Mutations in a minibinder against a Bacillota motility protein

The starting design is a minibinder of 77 residues: SEEAAVKIVKMFLSILISQLKELLAATGDPEVESLLETAQDLMDIVSEDGPTDESYVQAVDFRDKAREKQDEFMASQ

Its target is a motility protein from Bacillota, possibly a single domain of it: MKKLPSSEILSISNLILMETTGLAMAKAGVNVITDEQLKAQAKSGITAGEMRIKGLQQFIIENNVIHQEDEGGSTYE

Predicted complex (target, then binder):
């Protein structure tokens, strides 16, 4: 797959790495939090982070599918 | 466990430090350089005291700022 610019692919990969490792940090850290209001805020942030990661993963999948279909589409099968 | 949380937070910081060094090289942004110093300080704090409510807040703030800088760079390309 060589249709997307390399710099854009690397940037998206860096974002998903930041989001996935940040999510792991947040999940590990929430178990140590003692303030209940801060813990509730952290859990809400974890949910938001999961949604952002799913969105980034879906974007990567859709871009790969688009490039694979560059040869005339998938409907001939 | 607290020991596992320390390892995960340190892994997160190590990965983000590497990514921010690349971003600094690409942008020369002094705010990115400041974030790198923050990450080093957080690494020391977590290594000495383990994760606390305060260091959790600081780590989340660092993550959000790092993501903002990555987003800004991508938007500028």
């Amino acid at each position: 797959m060589k249709k997307l610019p390399s710099s854009e692919i690397l940037s998206i990969s860096n974002l998903i790495l930041m989001e996935t490792t940040g999510l792991a940090m947040a999940k590990a850290g929430v178990n140590v939090i003692t303030d209940e209001q801060l813990k509730a805020q952290a859990k809400s942030g974890i949910t938001a982070g999961e949604m952002r990661i799913k969105g980034l993963q879906q974007f990567i999948i859709e871009n790969n599918v688009i490039h694979q279909e560059d040869e005339g589409g998938s409907t001939y099968e | 466990s607290e020991e596992a949380a320390v390892k995960i937070v340190k892994m997160f910081l190590s990965i983000l430090i590497s990514q921010l060094k690349e971003l600094l090289a690409a942008t020369g942004d002094p705010e990115v350089e400041s974030l790198l110093e923050t990450a080093q300080d957080l690494m020391d704090i977590v290594s000495e005291d383990g994760p606390t409510d305060e260091s959790y807040v600081q780590a989340v703030d660092f993550r959000d700022k790092a993501r903002e800088k990555q987003d800004e760079f991508m938007a500028s390309q």

The binder lays helices 1 and 3 against a mostly helical surface. Helix 1 follows the target from N14 to A28. Helix 3 runs from D53, beside the target's loop of I33, T34 and D35, to M74, beside target S11, I12 and L15.

All structures and outcomes here are computed predictions, not experimental results. Each candidate mutates the binder and is compared with the baseline, the best design so far.

Problem: How does F to A at position 12 affect binding?

Solution: It is predicted to impair binding. F12, on helix 1, rests against target T21, G22 and M25, and with alanine no reliable pose emerges. The ring may fill space over the small glycine in this arrangement. The starting design remains the baseline.

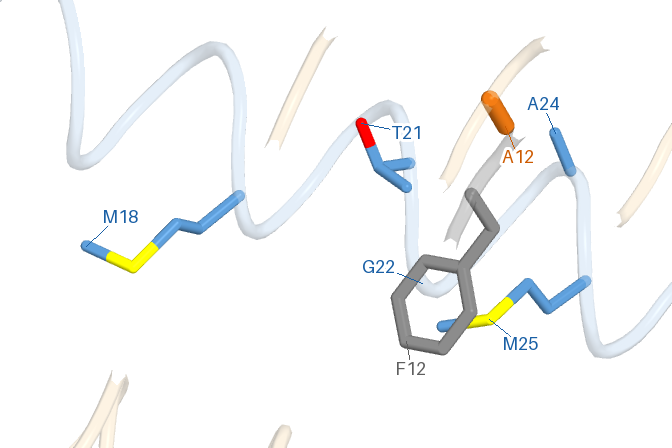
F to A at position 12, with the old side chain gray, the new one orange and target M18, T21, G22, A24 and M25 blue. These views use one predicted model apiece and draw its polar contacts as dashes; a bond that most other predictions lack is treated as absent in the text.

Problem: Is F to Y at position 12 an upgrade over the baseline?

Solution: No, it is a predicted downgrade. Tyrosine keeps the ring, yet the binder cannot be placed with confidence. The added hydroxyl may be hard to accommodate near target T21, G22 and M25.

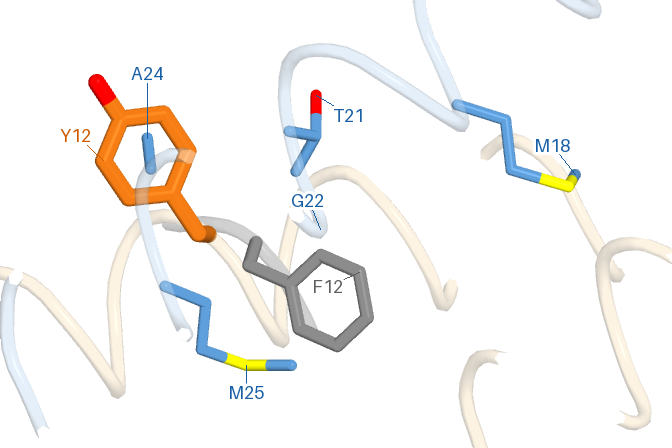
F to Y at position 12, beside target T21, G22 and M25.

Problem: Would I to Q at position 15, with A to F at position 59, be expected to raise or lower binding?

Solution: Lower it, most likely. I15 on helix 1 meets target L17 and T21, while A59 on helix 3 meets target M25. The candidate's placement is uncertain. A polar amide in a greasy contact or a large ring in a small space could each be responsible.

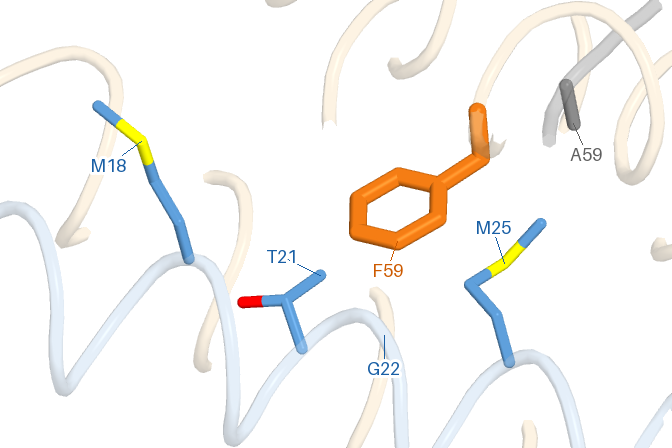
A to F at position 59, near target M18, T21, G22 and M25.

Problem: Is the candidate with Y to L at position 56 a stronger binder than the baseline?

Solution: No, it is predicted to be far weaker. Y56, on helix 3, spans target A26, G29, I33 and A42, and leucine yields no dependable pose. These mostly small residues probably leave a hollow that a long, flat ring fills better.

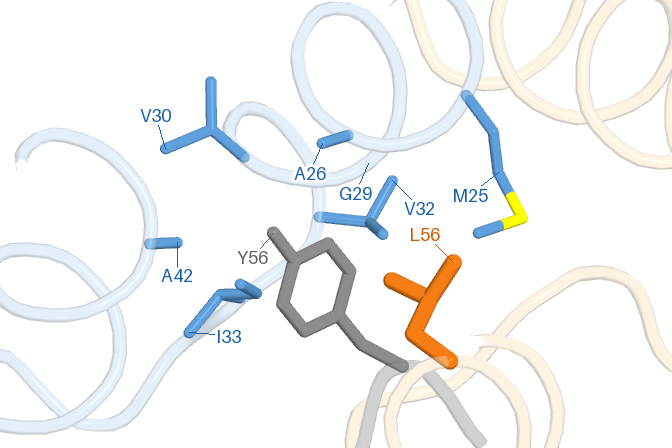
Y to L at position 56, among target A26, G29, I33 and A42.

Problem: What is the binding outcome of D to I at position 53?

Solution: Predicted binding is greatly impaired. D53 lies against target I33, T34 and L38, and hydrogen bonds to T34 and to the backbone of T34 and D35. Isoleucine's side chain cannot make such bonds, which may be why no convincing complex forms.

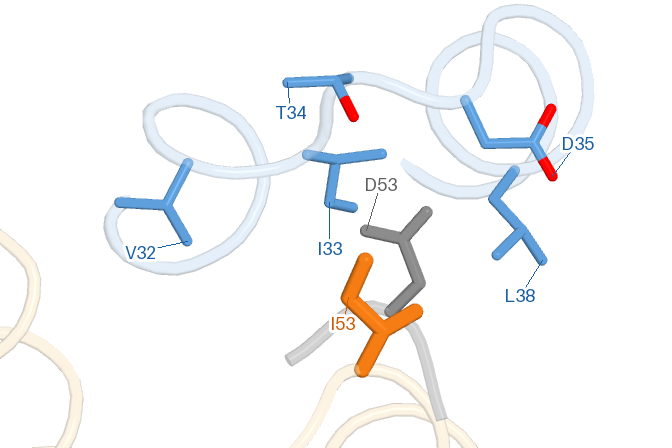
D to I at position 53, beside target I33, T34, D35 and L38.

Problem: Is F to M at position 12 an upgrade for binding?

Solution: No, it is computed to be a sideways move. Methionine keeps target T21 and M25 and trades G22 for A24, while binder A59 loses touch with target M25. A flexible hydrophobic chain seems to stand in adequately for the ring. The baseline is unchanged.

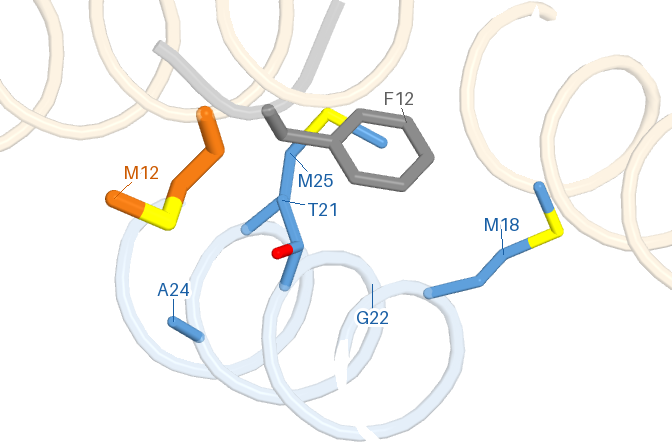
F to M at position 12, with target T21, G22, A24 and M25.

Problem: Would Q to M at position 19, with Y to I at position 56, be expected to raise or lower binding?

Solution: Lower it, most likely by a wide margin. Q19, on helix 1, hydrogen bonds to the backbone of target N14 and touches target L17 and M18. Methionine lacks its amide, isoleucine lacks the reach of Y56, and the pose becomes unreliable. The result resembles that of leucine at 56, but the effects cannot be separated.

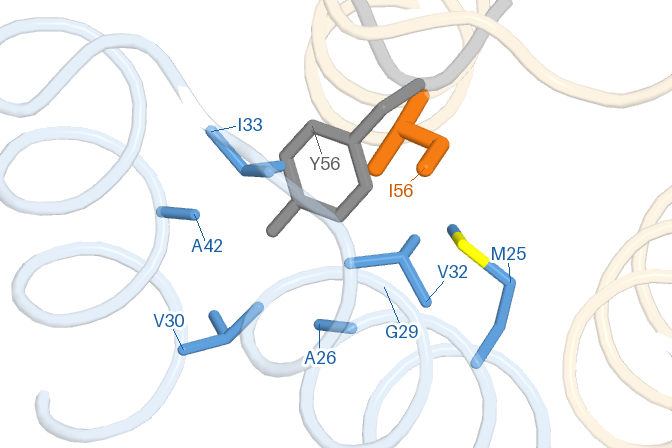
Y to I at position 56, among target A26, G29, I33 and A42.

Problem: Does D to P at position 53, with R to I at position 67, give a stronger binder?

Solution: No, a much weaker one is predicted. Proline cannot make aspartate's hydrogen bonds to the target loop. Further along helix 3, isoleucine cannot keep the salt bridge from R67 to target E19, although it removes a like charge near target R52. With no trustworthy pose, either loss could matter.

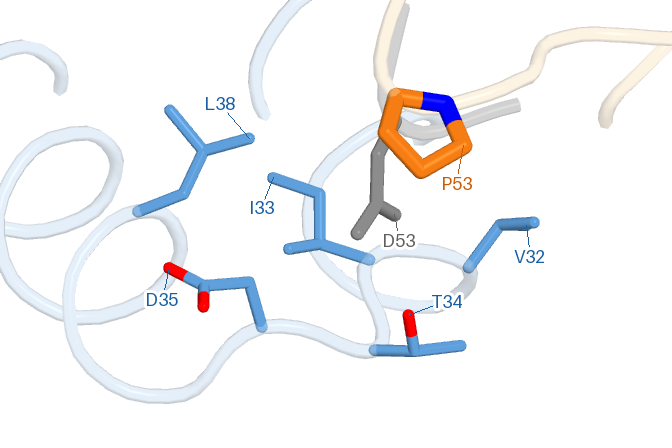
D to P at position 53, laid onto the earlier design's pose beside target I33, T34 and D35.

Problem: How does binding respond to D to N at position 53?

Solution: Modelled binding is impaired. Asparagine has nearly the shape of aspartate, yet the binder finds no settled position. Exchanging a charged oxygen for a hydrogen bond donor may suit the backbone of target T34 and D35 less well.

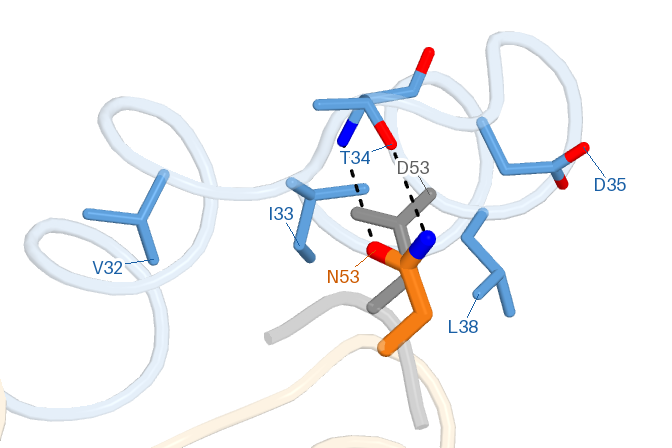
D to N at position 53, beside target I33, T34, D35 and L38.

Problem: Is A to L at position 5, with L to I at position 16, an upgrade?

Solution: No, the pair is a predicted downgrade. On helix 1, A5 touches target A28 and L16 touches target M18. The candidate has no clear docking position. Leucine might crowd the first contact, or isoleucine, which branches near the backbone, might fit the second poorly.

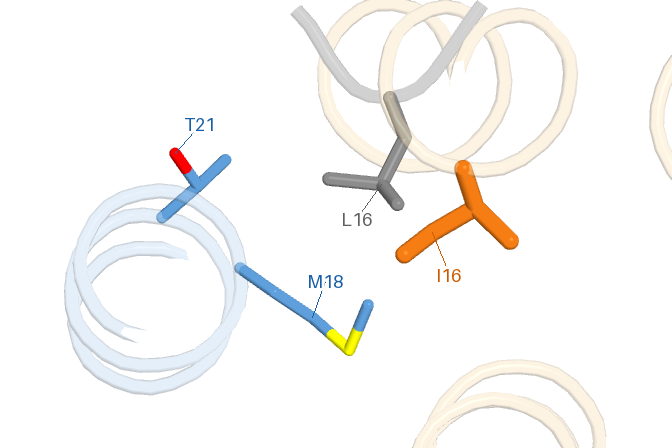
L to I at position 16, next to target M18 and T21.

Problem: Would P to I at position 51 be expected to raise or lower binding?

Solution: Raise it, most likely by a lot. P51, in a binder loop, only grazes target V32, whereas isoleucine sits firmly against it. The pose shifts, and binder D71 gains a salt bridge with target R52. Better hydrophobic contact probably helps, as may freeing the loop from proline's rigid ring. This candidate becomes the baseline.

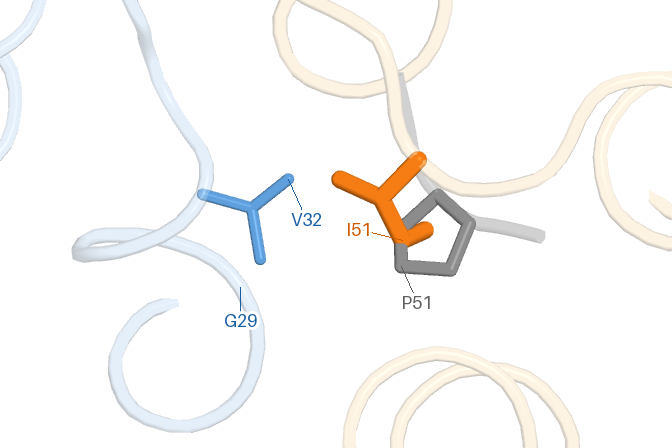
P to I at position 51, next to target G29 and V32.

Problem: Is the candidate with D to S at position 53 a stronger binder than this baseline?

Solution: No, it is predicted to be about equivalent. Serine gives up the hydrogen bonds to the target loop and only brushes target I33, T34 and L38. As the binder shifts, I8 reaches target A24 and Q19 bonds to the backbone of target N14, while A66 leaves target M18. The gains may offset the losses. D53 stays.

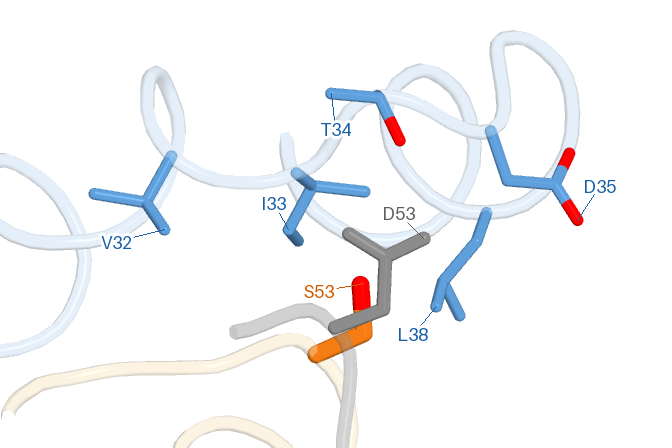
D to S at position 53, beside target I33, T34, D35 and L38.

Problem: What does Y to L at position 56 do to binding now that I51 is present?

Solution: It impairs predicted binding. Leucine keeps target I33 and A42 and picks up M25 and L38, but loses A26. Nearby, binder D53 loses its packing against target T34 and its bond to the backbone of target D35. Tyrosine may therefore also help seat this end of helix 3.

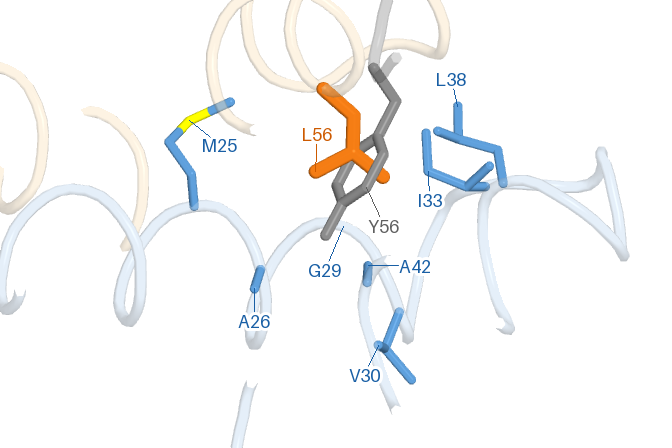
Y to L at position 56, among target M25, A26, I33, L38 and A42.

Problem: Is F to A at position 12 an upgrade over the baseline carrying I51?

Solution: Yes, it is a predicted upgrade. Here F12 touches target T21 and A24, while alanine meets target M25 in a shifted pose. Binder Q19 gains a bond to the backbone of target N14 and binder R63 reaches target M25, although the D71 salt bridge goes. The same mutation hurts the starting design, so the value of a small side chain seems to depend on how the binder sits. The baseline now carries A12 and I51.

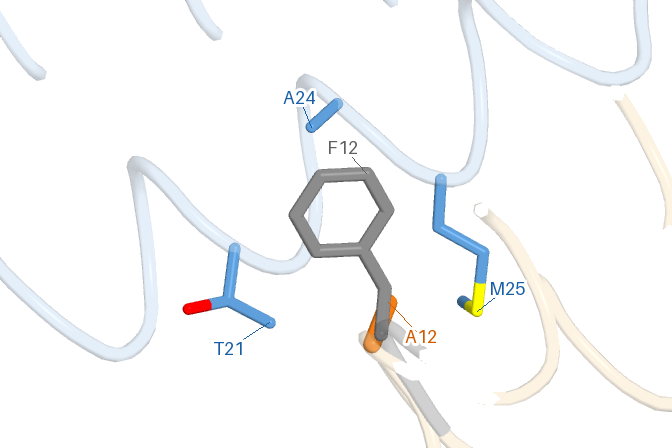
F to A at position 12, with target T21, A24 and M25.

Problem: Would M to R at position 74 be expected to raise or lower binding?

Solution: Lower it sharply, most likely. M74, late in helix 3, covers target S11, I12 and L15, whereas arginine makes no lasting contact. The binder moves, and its A12 and L13 leave target M25. A charged group probably suits the largely hydrophobic patch under M74 poorly.

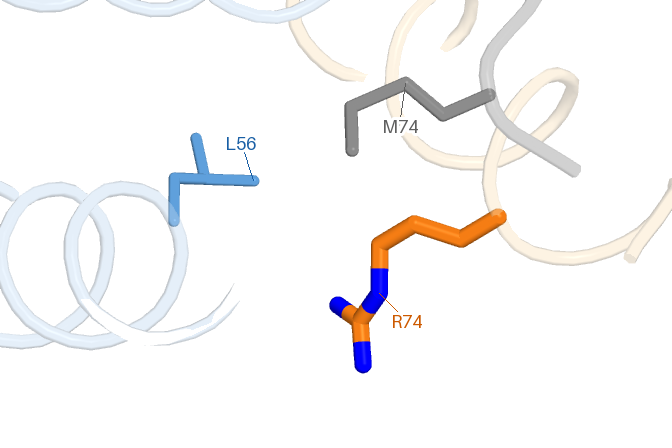
M to R at position 74, with the old binder laid onto the new pose and target L56 drawn.

Problem: Does A to G at position 59, with Q to R at position 70, give a stronger binder?

Solution: No, it is modelled as far weaker. Glycine lacks the methyl that meets target M25. Also on helix 3, arginine keeps the contact of Q70 with target L15, loses target M18 and brings positive charge near target R52. The pose shifts. Lost packing, a looser helix and repulsion are all plausible causes.

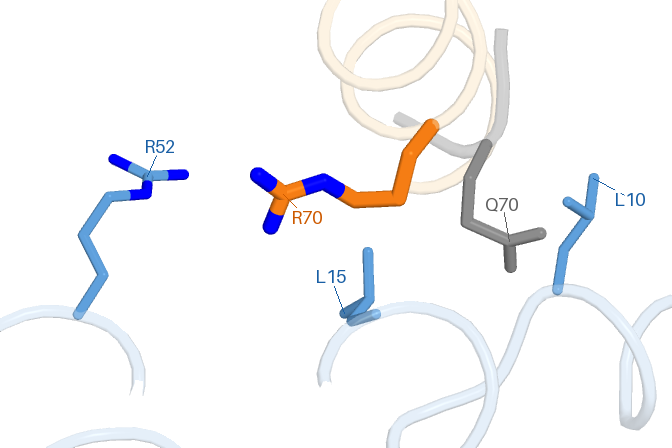
Q to R at position 70, with the old binder laid onto the new pose near target L10, L15 and R52.

Problem: How does Y to V at position 56 affect binding?

Solution: Computed binding is severely impaired. In this baseline, Y56 hydrogen bonds to the backbone of target A26 and nestles among target A26, G29, V30, I33 and A42. Valine reaches only target I33 and L38, and the binder shifts. As with leucine, a shorter side chain without a hydroxyl seems unable to serve this site as well.

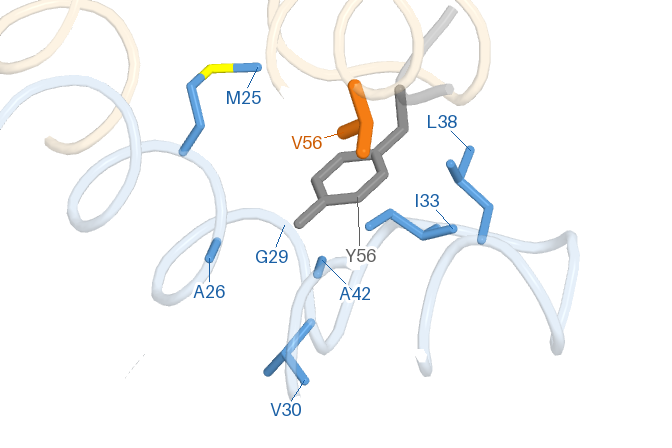
Y to V at position 56, among target A26, G29, V30, I33, L38 and A42.

Problem: Is I to Y at position 15, with L to G at position 16, an upgrade?

Solution: No, it is a large predicted downgrade. I15 lies against target L17 and T21, and L16 against target M18 and T21. Without them, the binder has no credible placement. Tyrosine may be too bulky, while glycine removes a hydrophobic side chain and may destabilise helix 1.

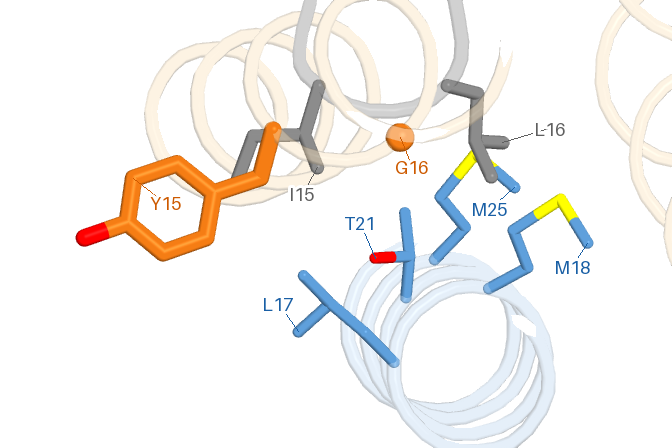
I to Y at position 15 and L to G at position 16, near target L17, M18, T21 and M25.

Problem: Would R to H at position 63, with D to I at position 71, be expected to raise or lower binding?

Solution: Raise it, most likely. On helix 3, histidine keeps the contact of R63 with target G22, gives up target M25 and hydrogen bonds to the backbone of target M18. D71 only skims target L15, whereas isoleucine gives that leucine a hydrophobic partner. Binder I51 also gains target G29. Either mutation could supply the benefit, and both are carried forward.

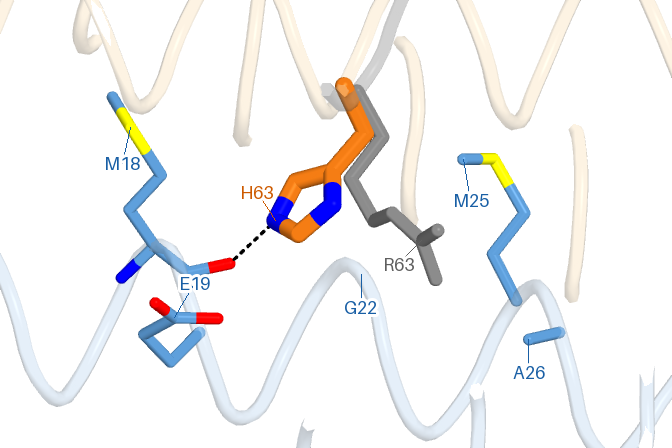
R to H at position 63, near target M18, E19, G22, M25 and A26.

The best design overall carries A12, I51, H63 and I71. It is predicted to bind far better than the start, with a confidently modelled interface.

Its sequence is: SEEAAVKIVKMALSILISQLKELLAATGDPEVESLLETAQDLMDIVSEDGITDESYVQAVDFHDKAREKQIEFMASQ

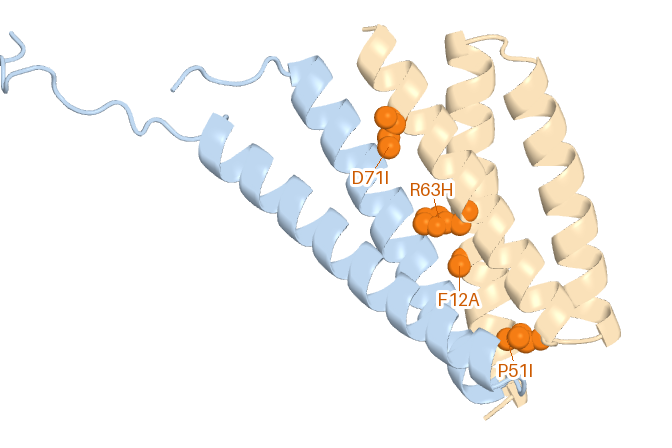
The whole final complex, with the target pale blue, the binder pale orange and the side chains that differ from the start as orange spheres.

Against this target, the predictions favor hydrophobic cover along the helical surface, supported by hydrogen bonds to the target's backbone. Near the target loop, they favor isoleucine at binder position 51 against target V32, and tyrosine at 56 in the hollow around target A26 and G29. Position 53 suits aspartate, with serine about equal once I51 is present.

Along the rest of the interface, the favored design has hydrophobic I15 and L16 over target T21, small A59 against target M25, and polar Q19 and H63 bonding to the target backbone. Its R67 pairs with target E19, while uncharged Q70, I71 and M74 gather around target L15. Apart from M74, these positions change only in paired mutations, so their separate roles are less certain. Alanine is favored at 12 only alongside I51.

The predictions argue against shorter aliphatic side chains at 56, isoleucine or asparagine at 53, and arginine at 74. More tentatively, they also disfavor glycine in the contact helices and arginine at 70, close to target R52.